Shaping a minibinder against a RES domain-containing protein

We begin with a helical minibinder of 89 residues that has no convincing resting place on its target, a RES domain-containing protein from Pseudomonadota. Every structure and binding effect here comes from computation, not measurement.

The target: MTLLAFHGTAASFDGFRMRPSGLHFGTFDQAVHAATMKLGRLPLREFSKLEPDLNGWRGRLLQCELQVHRILRVEDARTPSAWAALIRKHREHFDCLVYVNRYEGRQEADSFVVFDTNRVVVLNSDYTRSGIQPSD

The starting binder: SIRRYFRKLKKLLKKARKAFRKFKKNPTKENKKELYKVLIQIHKAMREFYDFRYEFSDELDDANFSKYEFYDLLQQIFFLLQEIAQYLP

A model of the two together, with the target as the first chain:
């Protein structure tokens, strides 16, 4: 099955790296929120330089295709360690977890967790202006 | 506290837009420095949001404060930062 979803990141992006907490995807609005929060995690030292490197500030909004077959609905684990434990518990039988995300975005909506970078295809990576909305 | 944070973000967005327009019109060293000062203030605000993300999420359900308006403001800040980053190497 193929799911269309969005991923927001704050760092310069040259490919997905798998982490124990998985790769998280959601609506466009959720991805914008996630990217914005990740900008807040950048160390302040970058801004004490005369000419700071702004590539870490250059967030990316990625429209992605998730290629998954076995999806399990779970409760929001809320922490990276809890997500890692949930993935380890279920990865033998499932390709993707889905949960209702109540923290990111203007409306509650499903978010997806994937634990294999081979299941993610980037379709579009250039959402740089306010007011541009992708089609469903 | 979410209301105070929201007002701070609105002021920062206005300051950032002004500083960016000024730098685009006249790209002096002084105008670049002023733009970076505002960017630092925005970064500190985003760090505050990250640090208090769960508390702010709980407060966003207040009937007197629109979740849509708040996330729209965050979206405006995000895309402005992308535009500035493309303009500055």
């Amino acid at each position: 099955m193929t799911l269309l979803a969005f991923h927001g990141t704050a760092a310069s992006f040259d490919g997905f790296r798998m982490r124990p907490s998985g790769l998280h995807f959601g609506t466009f609005d959720q991805a914008v929120h996630a990217a914005t929060m990740k900008l807040g995690r950048l160390p302040l030292r970058e801004f004490s330089k005369l000419e700071p490197d702004l590539n870490g500030w250059r967030g990316r909004l990625l429209q992605c295709e998730l290629q998954v077959h076995r999806i399990l609905r779970v409760e929001d684990a809320r922490t990276p360690s809890a997500w890692a434990a949930l993935i380890r518990k279920h990865r033998e039988h499932f390709d993707c977890l889905v949960y209702v995300n109540r923290y990111e975005g203007r409306q509650e909506a499903d978010s997806f967790v994937v634990f294999d970078t081979n299941r993610v295809v980037v379709l579009n990576s250039d959402y740089t202006r306010s007011g541009i909305q992708p089609s469903d | 506290s979410i209301r105070r944070y929201f007002r701070k973000l609105k002021k920062l967005l206005k300051k950032a837009r002004k500083a960016f327009r000024k730098f685009k019109k006249n790209p002096t060293k002084e105008n670049k420095k002023e733009l970076y000062k505002v960017l630092i203030q925005i970064h500190k605000a985003m760090r505050e949001f990250y640090d208090f993300r769960y508390e702010f999420s709980d407060e966003l359900d207040d009937a007197n404060f629109s979740k849509y308006e708040f996330y729209d403001l965050l979206q405006q800040i995000f895309f402005l930062l992308q535009e500035i980053a493309q303009y500055l190497p």

Each step mutates the template, the best design so far, and is compared with it. Mutations always refer to the binder.

First comes Ile40Lys, in helix 2, where no contacts can yet be assigned. Due to this mutation, the predicted interaction is reinforced, and we have a new template. The lysine lies against target Phe47, perhaps using its long hydrocarbon stem to cover the ring.

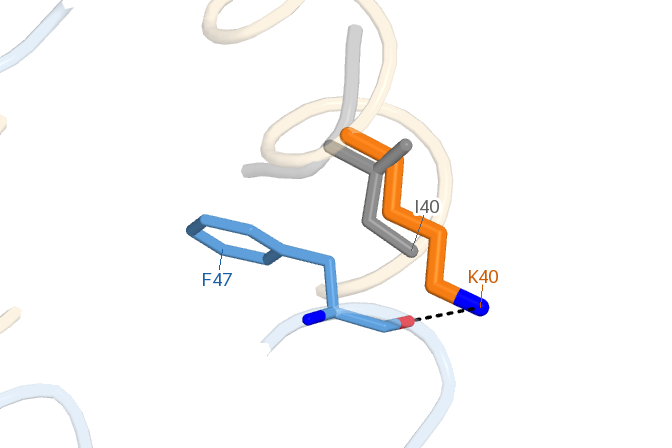
Ile40Lys beside target Phe47, with the old side chain gray, the new one orange and target residues blue. These views use one predicted model apiece and draw its polar contacts as dashes; only those that persist from model to model count as bonds in the text.

Ser57Val changes a helix 2 residue touching target Tyr103. In a word, the prediction is neutral, so the template stays. Valine touches the same tyrosine, apparently offering little that serine doesn't.

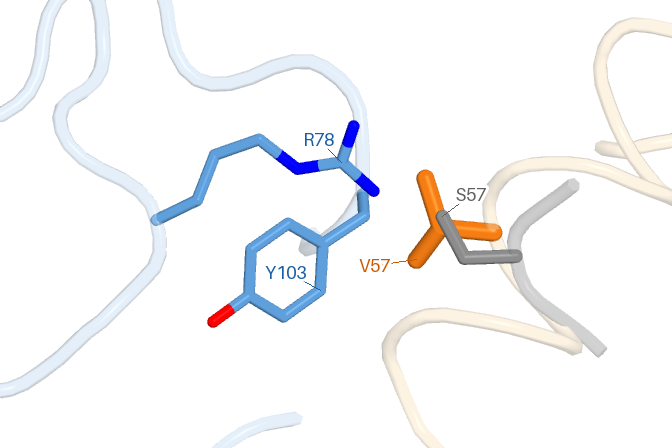
Ser57Val with target Arg78 and Tyr103.

Lys44Asp reverses a charge that has no steady partner on the target. The computed verdict is detrimental, and we keep lysine. The binder no longer settles into a reliable pose. Contacts don't explain why, though aspartate is generally poor at sustaining a helix.

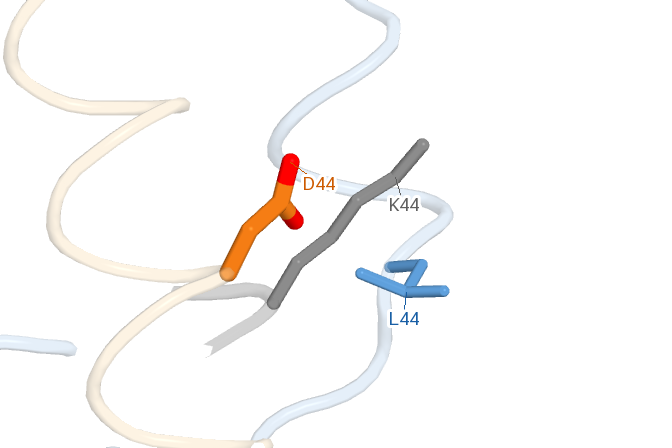
Lys44Asp with target Leu44.

Next is His43Val + Tyr68Gln + Tyr71Phe. His43 touches target Leu44, Phe47 and Trp57 and hydrogen-bonds to the Leu42 backbone. In helix 3, Tyr68 rests on target Arg106, while Tyr71 meets target His33, Gly105 and Arg106 and bonds to the Tyr103 backbone. Here's what the trio does: it raises predicted affinity greatly, and becomes the template. Val43 nestles against target Leu42, Phe47 and Trp57, Gln68 keeps its predecessor's partner, and Phe71 gives up the hydrogen bond but adds target Asp29 and Val32. Better nonpolar packing is plausible, but this step cannot divide the credit.

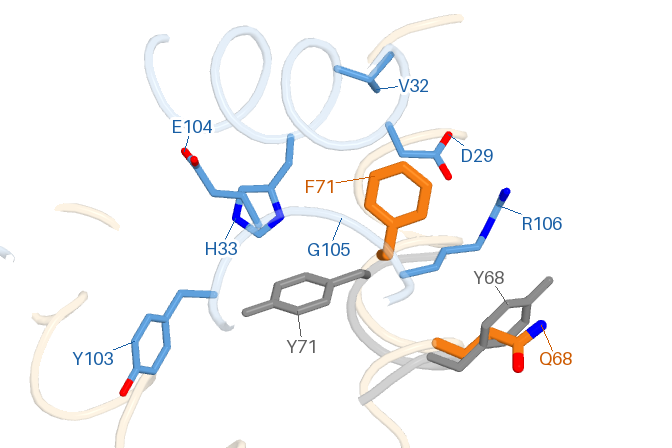
Tyr71Phe and Tyr68Gln with target Asp29, Val32, His33 and Tyr103 through Arg106.

Phe71Tyr restores the hydroxyl to that ring, which lies between the target's Asp29–His33 helix and Gly105–Arg106 loop. It seems this mutation is unfavorable to predicted binding, so phenylalanine stays. Tyrosine regains the bond to the target's Tyr103 backbone but leaves Asp29 and Val32. In this template, the helix contact appears worth more.

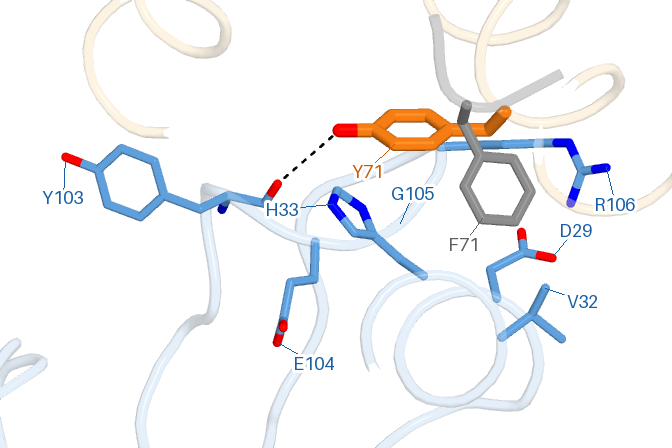
Phe71Tyr with target Asp29, Val32, His33 and Tyr103 through Arg106.

Now take Tyr36Asp + Asp72Gln + Phe79Glu. Tyr36 covers target Glu51, Pro52 and Leu54, Asp72 forms a salt bridge with target Arg106, and Phe79 touches target Phe28. Due to these mutations, the modelled interaction is severely undermined, and we discard them. No dependable pose remains. Trading rings for acids while removing a charge pair probably strips away too much.

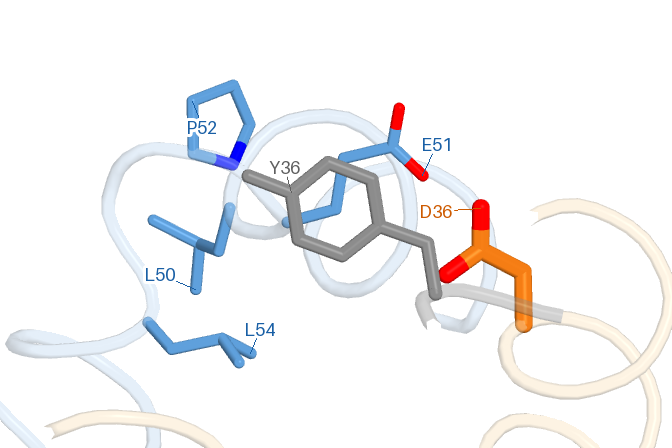
Tyr36Asp with target Leu50, Glu51, Pro52 and Leu54.

Arg47Leu replaces an arginine that lies along target Gly40 and Leu44 and hydrogen-bonds to the Leu42 backbone. If I had to sum up the prediction, it'd be much worse, so arginine stays. Leucine retains only target Gly40. This site seems to need reach and a hydrogen-bond donor.

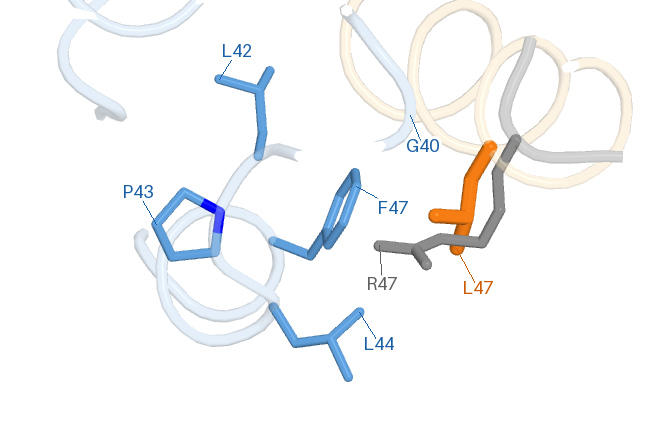
Arg47Leu with target Gly40, Leu42, Leu44 and Phe47.

Val43Ala trims the side chain sitting among target Leu42, Phe47 and Trp57. The computed verdict is detrimental, and valine remains. Alanine reaches the rings but loses the leucine, presumably leaving this hydrophobic hollow underfilled.

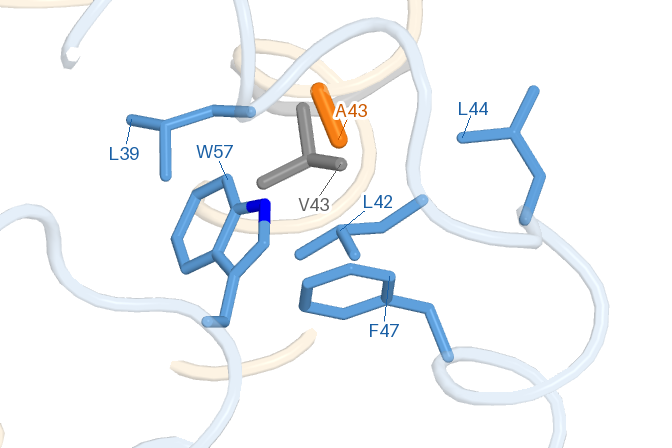
Val43Ala with target Leu39, Leu42, Phe47 and Trp57.

Gln75Lys alters a helix 3 residue that touches target Val32 and hydrogen-bonds to Arg106. Here's what it does: it raises predicted affinity, so we carry it forward. Lysine keeps the valine contact and forms a salt bridge with target Asp29, a likely source of the gain.

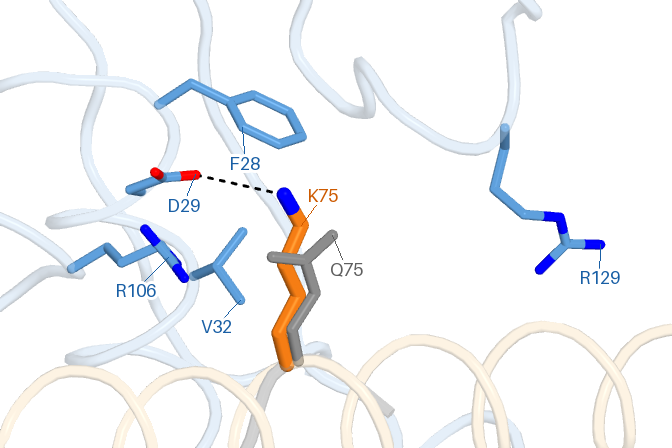
Gln75Lys with target Asp29, Val32 and Arg106.

Consider Tyr50Trp + Phe70Gln + Leu74Gln. Tyr50 rests on target Gly40 and Arg41, Phe70 grazes target His33, and Leu74 lies across target His33, Thr36 and Met37. This set seems strongly unfavorable to predicted binding, and we drop it. Trp50 shifts to target Met37, Gln70 still grazes the histidine, and Gln74 gains hydrogen bonding but loses the methionine. The Lys75 salt bridge also disappears. Polar groups may be poor substitutes for packing here.

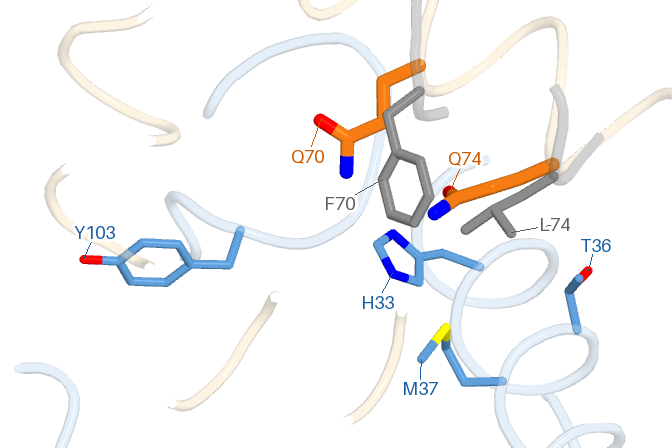
Leu74Gln and Phe70Gln with target His33, Thr36 and Met37.

Then we have Lys40Leu + Gln68Glu + Leu81Val. Lys40 now touches target Phe47, Pro52 and Trp57 and bonds to the Lys49 backbone. Gln68 meets target Arg106, and Leu81 meets target Leu39 and Arg58. Due to these mutations, the predicted interaction is badly weakened, and the template stands. Leu40 keeps only target Phe47, Val81 only Leu39, and Glu68 touches Arg106 without forming a salt bridge. Lost reach may be the problem.

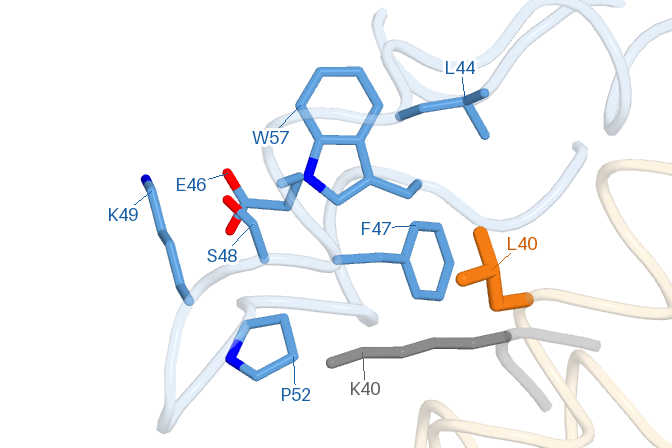
Lys40Leu with target Phe47, Lys49, Pro52 and Trp57.

Phe49Val shrinks a helix 2 residue resting on target Met37. In a word, the prediction is better, and valine joins the template. It touches the same methionine, so the ring looks dispensable, but the contacts don't clearly explain the gain.

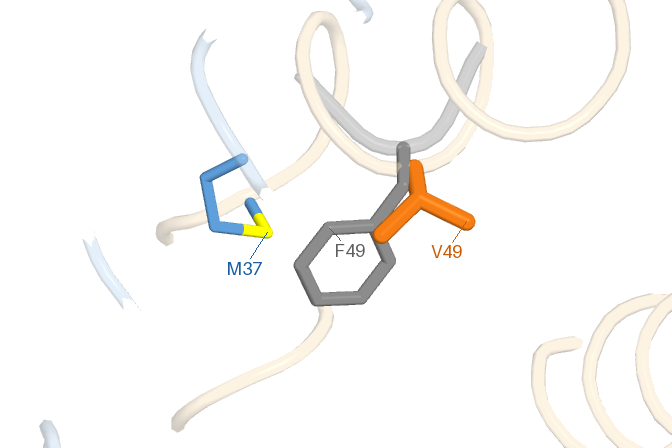
Phe49Val with target Met37.

We come to Ser57Trp + Phe71Tyr + Gln82Glu. Ser57 touches target Tyr103, Phe71 bridges the target's helix and loop as before, and Gln82 hydrogen-bonds to target Arg58, Gly59 and Thr128. The computed verdict is beneficial, and we adopt all three. The binder's Trp57 spans target Arg78 and Tyr103, and Glu82 forms salt bridges with target Arg58 and Arg129, though Lys75 loses its own. This time Tyr71 keeps the helix contacts and hydrogen-bonds to target Asp29. Its effect may depend on context, or its companions may be covering a cost.

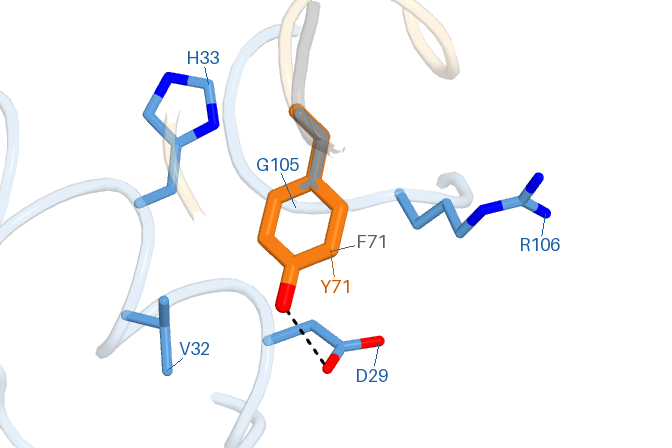
Phe71Tyr with target Asp29, Val32, His33, Gly105 and Arg106.

In Tyr50His + Leu81Met + Ile84Arg, the outgoing tyrosine covers target Met37, Gly40 and Arg41, the leucine touches target Leu39, and the isoleucine target Leu54. Here's what the set does: it lowers predicted affinity, so we leave it. Met81 adds target Arg58 and Arg84 bonds to target Asn55, but His50 only skims the surface. That lost coverage may outweigh the additions.

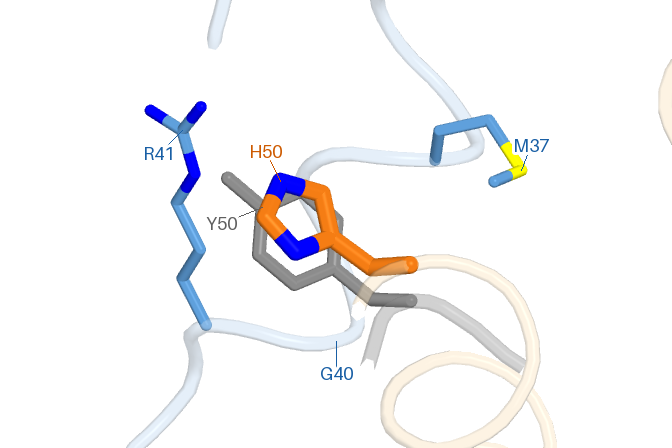
Tyr50His with target Met37, Gly40 and Arg41.

Next is Tyr36Phe + Lys44Glu + Phe78Arg. Tyr36 covers target Glu51, Pro52 and Leu54, Lys44 brushes target Phe47, and Phe78 sits among target Val32, Ala35, Gly59, Leu61 and Thr128. The combination seems very unfavorable to predicted binding and is set aside. Phe36 loses target Glu51, and Glu44 remains peripheral. Arg78 abandons most of its pocket and, despite a backbone hydrogen bond, brings positive charge close to target Arg58. I suspect that mismatch, though it isn't tested alone.

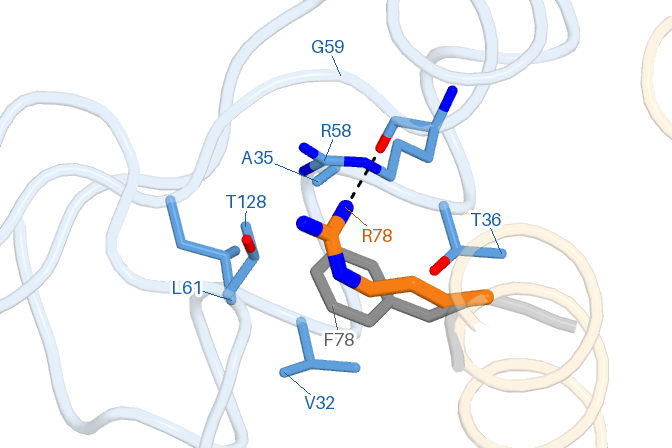
Phe78Arg with target Val32, Ala35, Arg58, Gly59, Leu61 and Thr128.

Val43Ile + Trp57Ile + Asp72Asn changes the valine in the target's Leu42, Phe47 and Trp57 hollow, the tryptophan on target Arg78 and Tyr103, and the acid paired with target Arg106. Due to these mutations, the modelled interaction is undermined, and the template holds. Ile43 adds target Leu39, but Ile57 loses target Arg78 and Asn72 has no lasting partner. Those losses plausibly dominate.

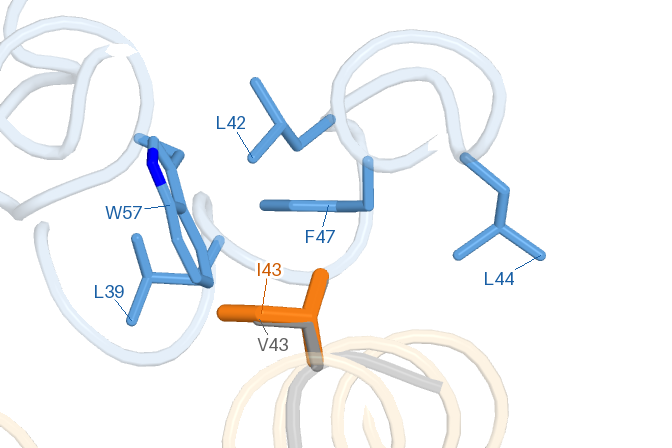
Val43Ile with target Leu39, Leu42, Phe47 and Trp57.

Lys67Ile replaces a helix 3 lysine that bonds to the backbone of target Arg102 and Glu104 and touches Arg106 and Gln107. Summed up in a word, the prediction is neutral, so lysine stays. Isoleucine leans on target Tyr103 instead, and the Asp72 salt bridge lapses. New packing may offset the lost polar contacts.

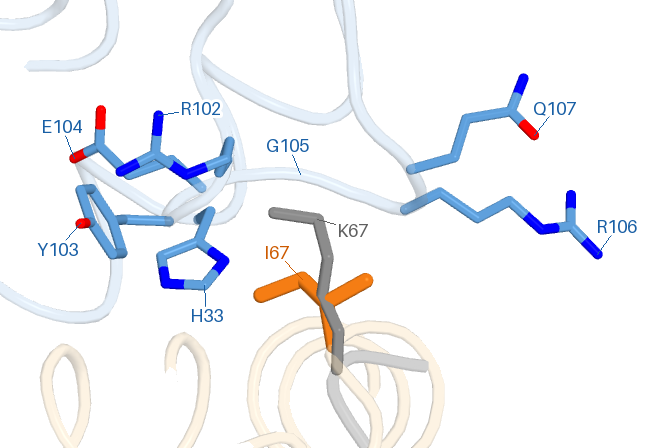
Lys67Ile with the target loop from Arg102 to Gln107.

Ile77Val shortens a helix 3 side chain touching target Thr36. The computed verdict is detrimental, and we keep isoleucine. Valine has the same partner, so the contacts say little, though the fit may be looser.

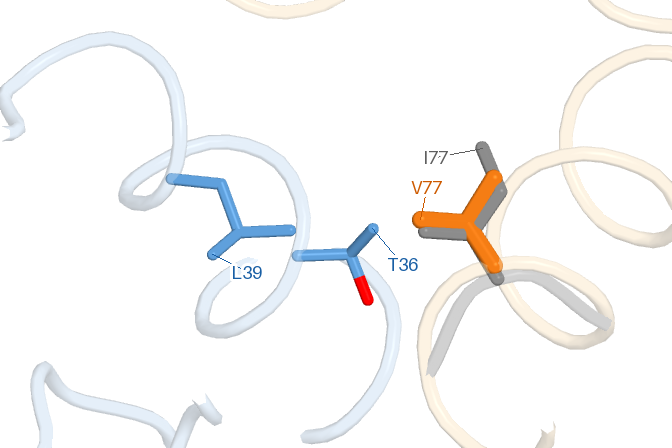
Ile77Val with target Thr36 and Leu39.

Trp57Ile, by itself, removes the binder's ring from target Arg78 and Tyr103. Here's what it does: it lowers predicted affinity, so tryptophan remains. Isoleucine reaches only the tyrosine, and the binder's Asp61 loses its salt bridge to target Arg78. A broad ring seems to engage both partners as smaller side chains cannot.

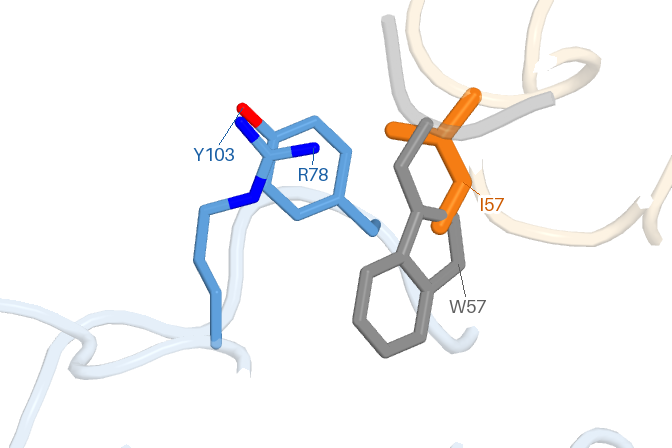
Trp57Ile with target Arg78 and Tyr103.

The best design overall therefore carries Ile40Lys + His43Val + Phe49Val + Ser57Trp + Tyr68Gln + Gln75Lys + Gln82Glu. It has a confident modelled interface and is predicted to bind far better than the start.

Its sequence: SIRRYFRKLKKLLKKARKAFRKFKKNPTKENKKELYKVLKQIVKAMREVYDFRYEFWDELDDANFSKQEFYDLLKQIFFLLEEIAQYLP

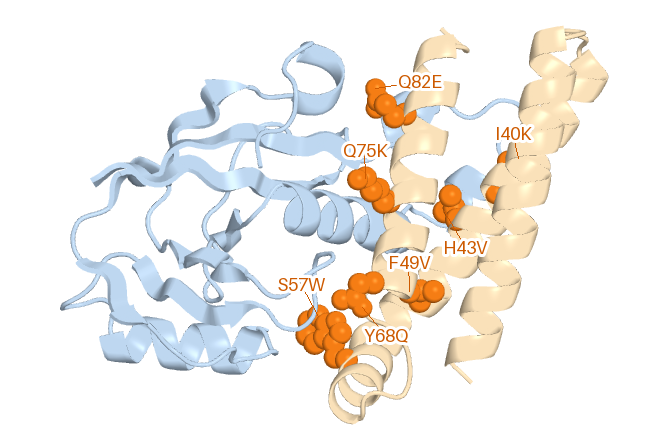
The final complex, with the target pale blue, the binder pale orange and side chains that differ from the start as orange spheres.

So what does this target want? On binder helix 2, the predictions favor lysine at 40 and arginine at 47, long donors that reach the target's backbone. They favor valine filling the hollow at 43, a compact residue at 49, and tryptophan at 57 across target Arg78 and Tyr103. On helix 3, they favor isoleucine at 77, lysine at 75 near target Asp29, and a ring at 71 that keeps contact with target Asp29 and Val32. Position 67 looks more tolerant.

With less certainty, since these changed only in groups, they favor tyrosines at 36 and 50, leucine at 74, phenylalanine in the pocket at 78, and acids at 72 and 82 facing target arginines. They argue against an acid at 44, against shortening side chains at 43, 47, 57 or 77, and against putting charged or polar groups where the binder packs on the target's nonpolar surface.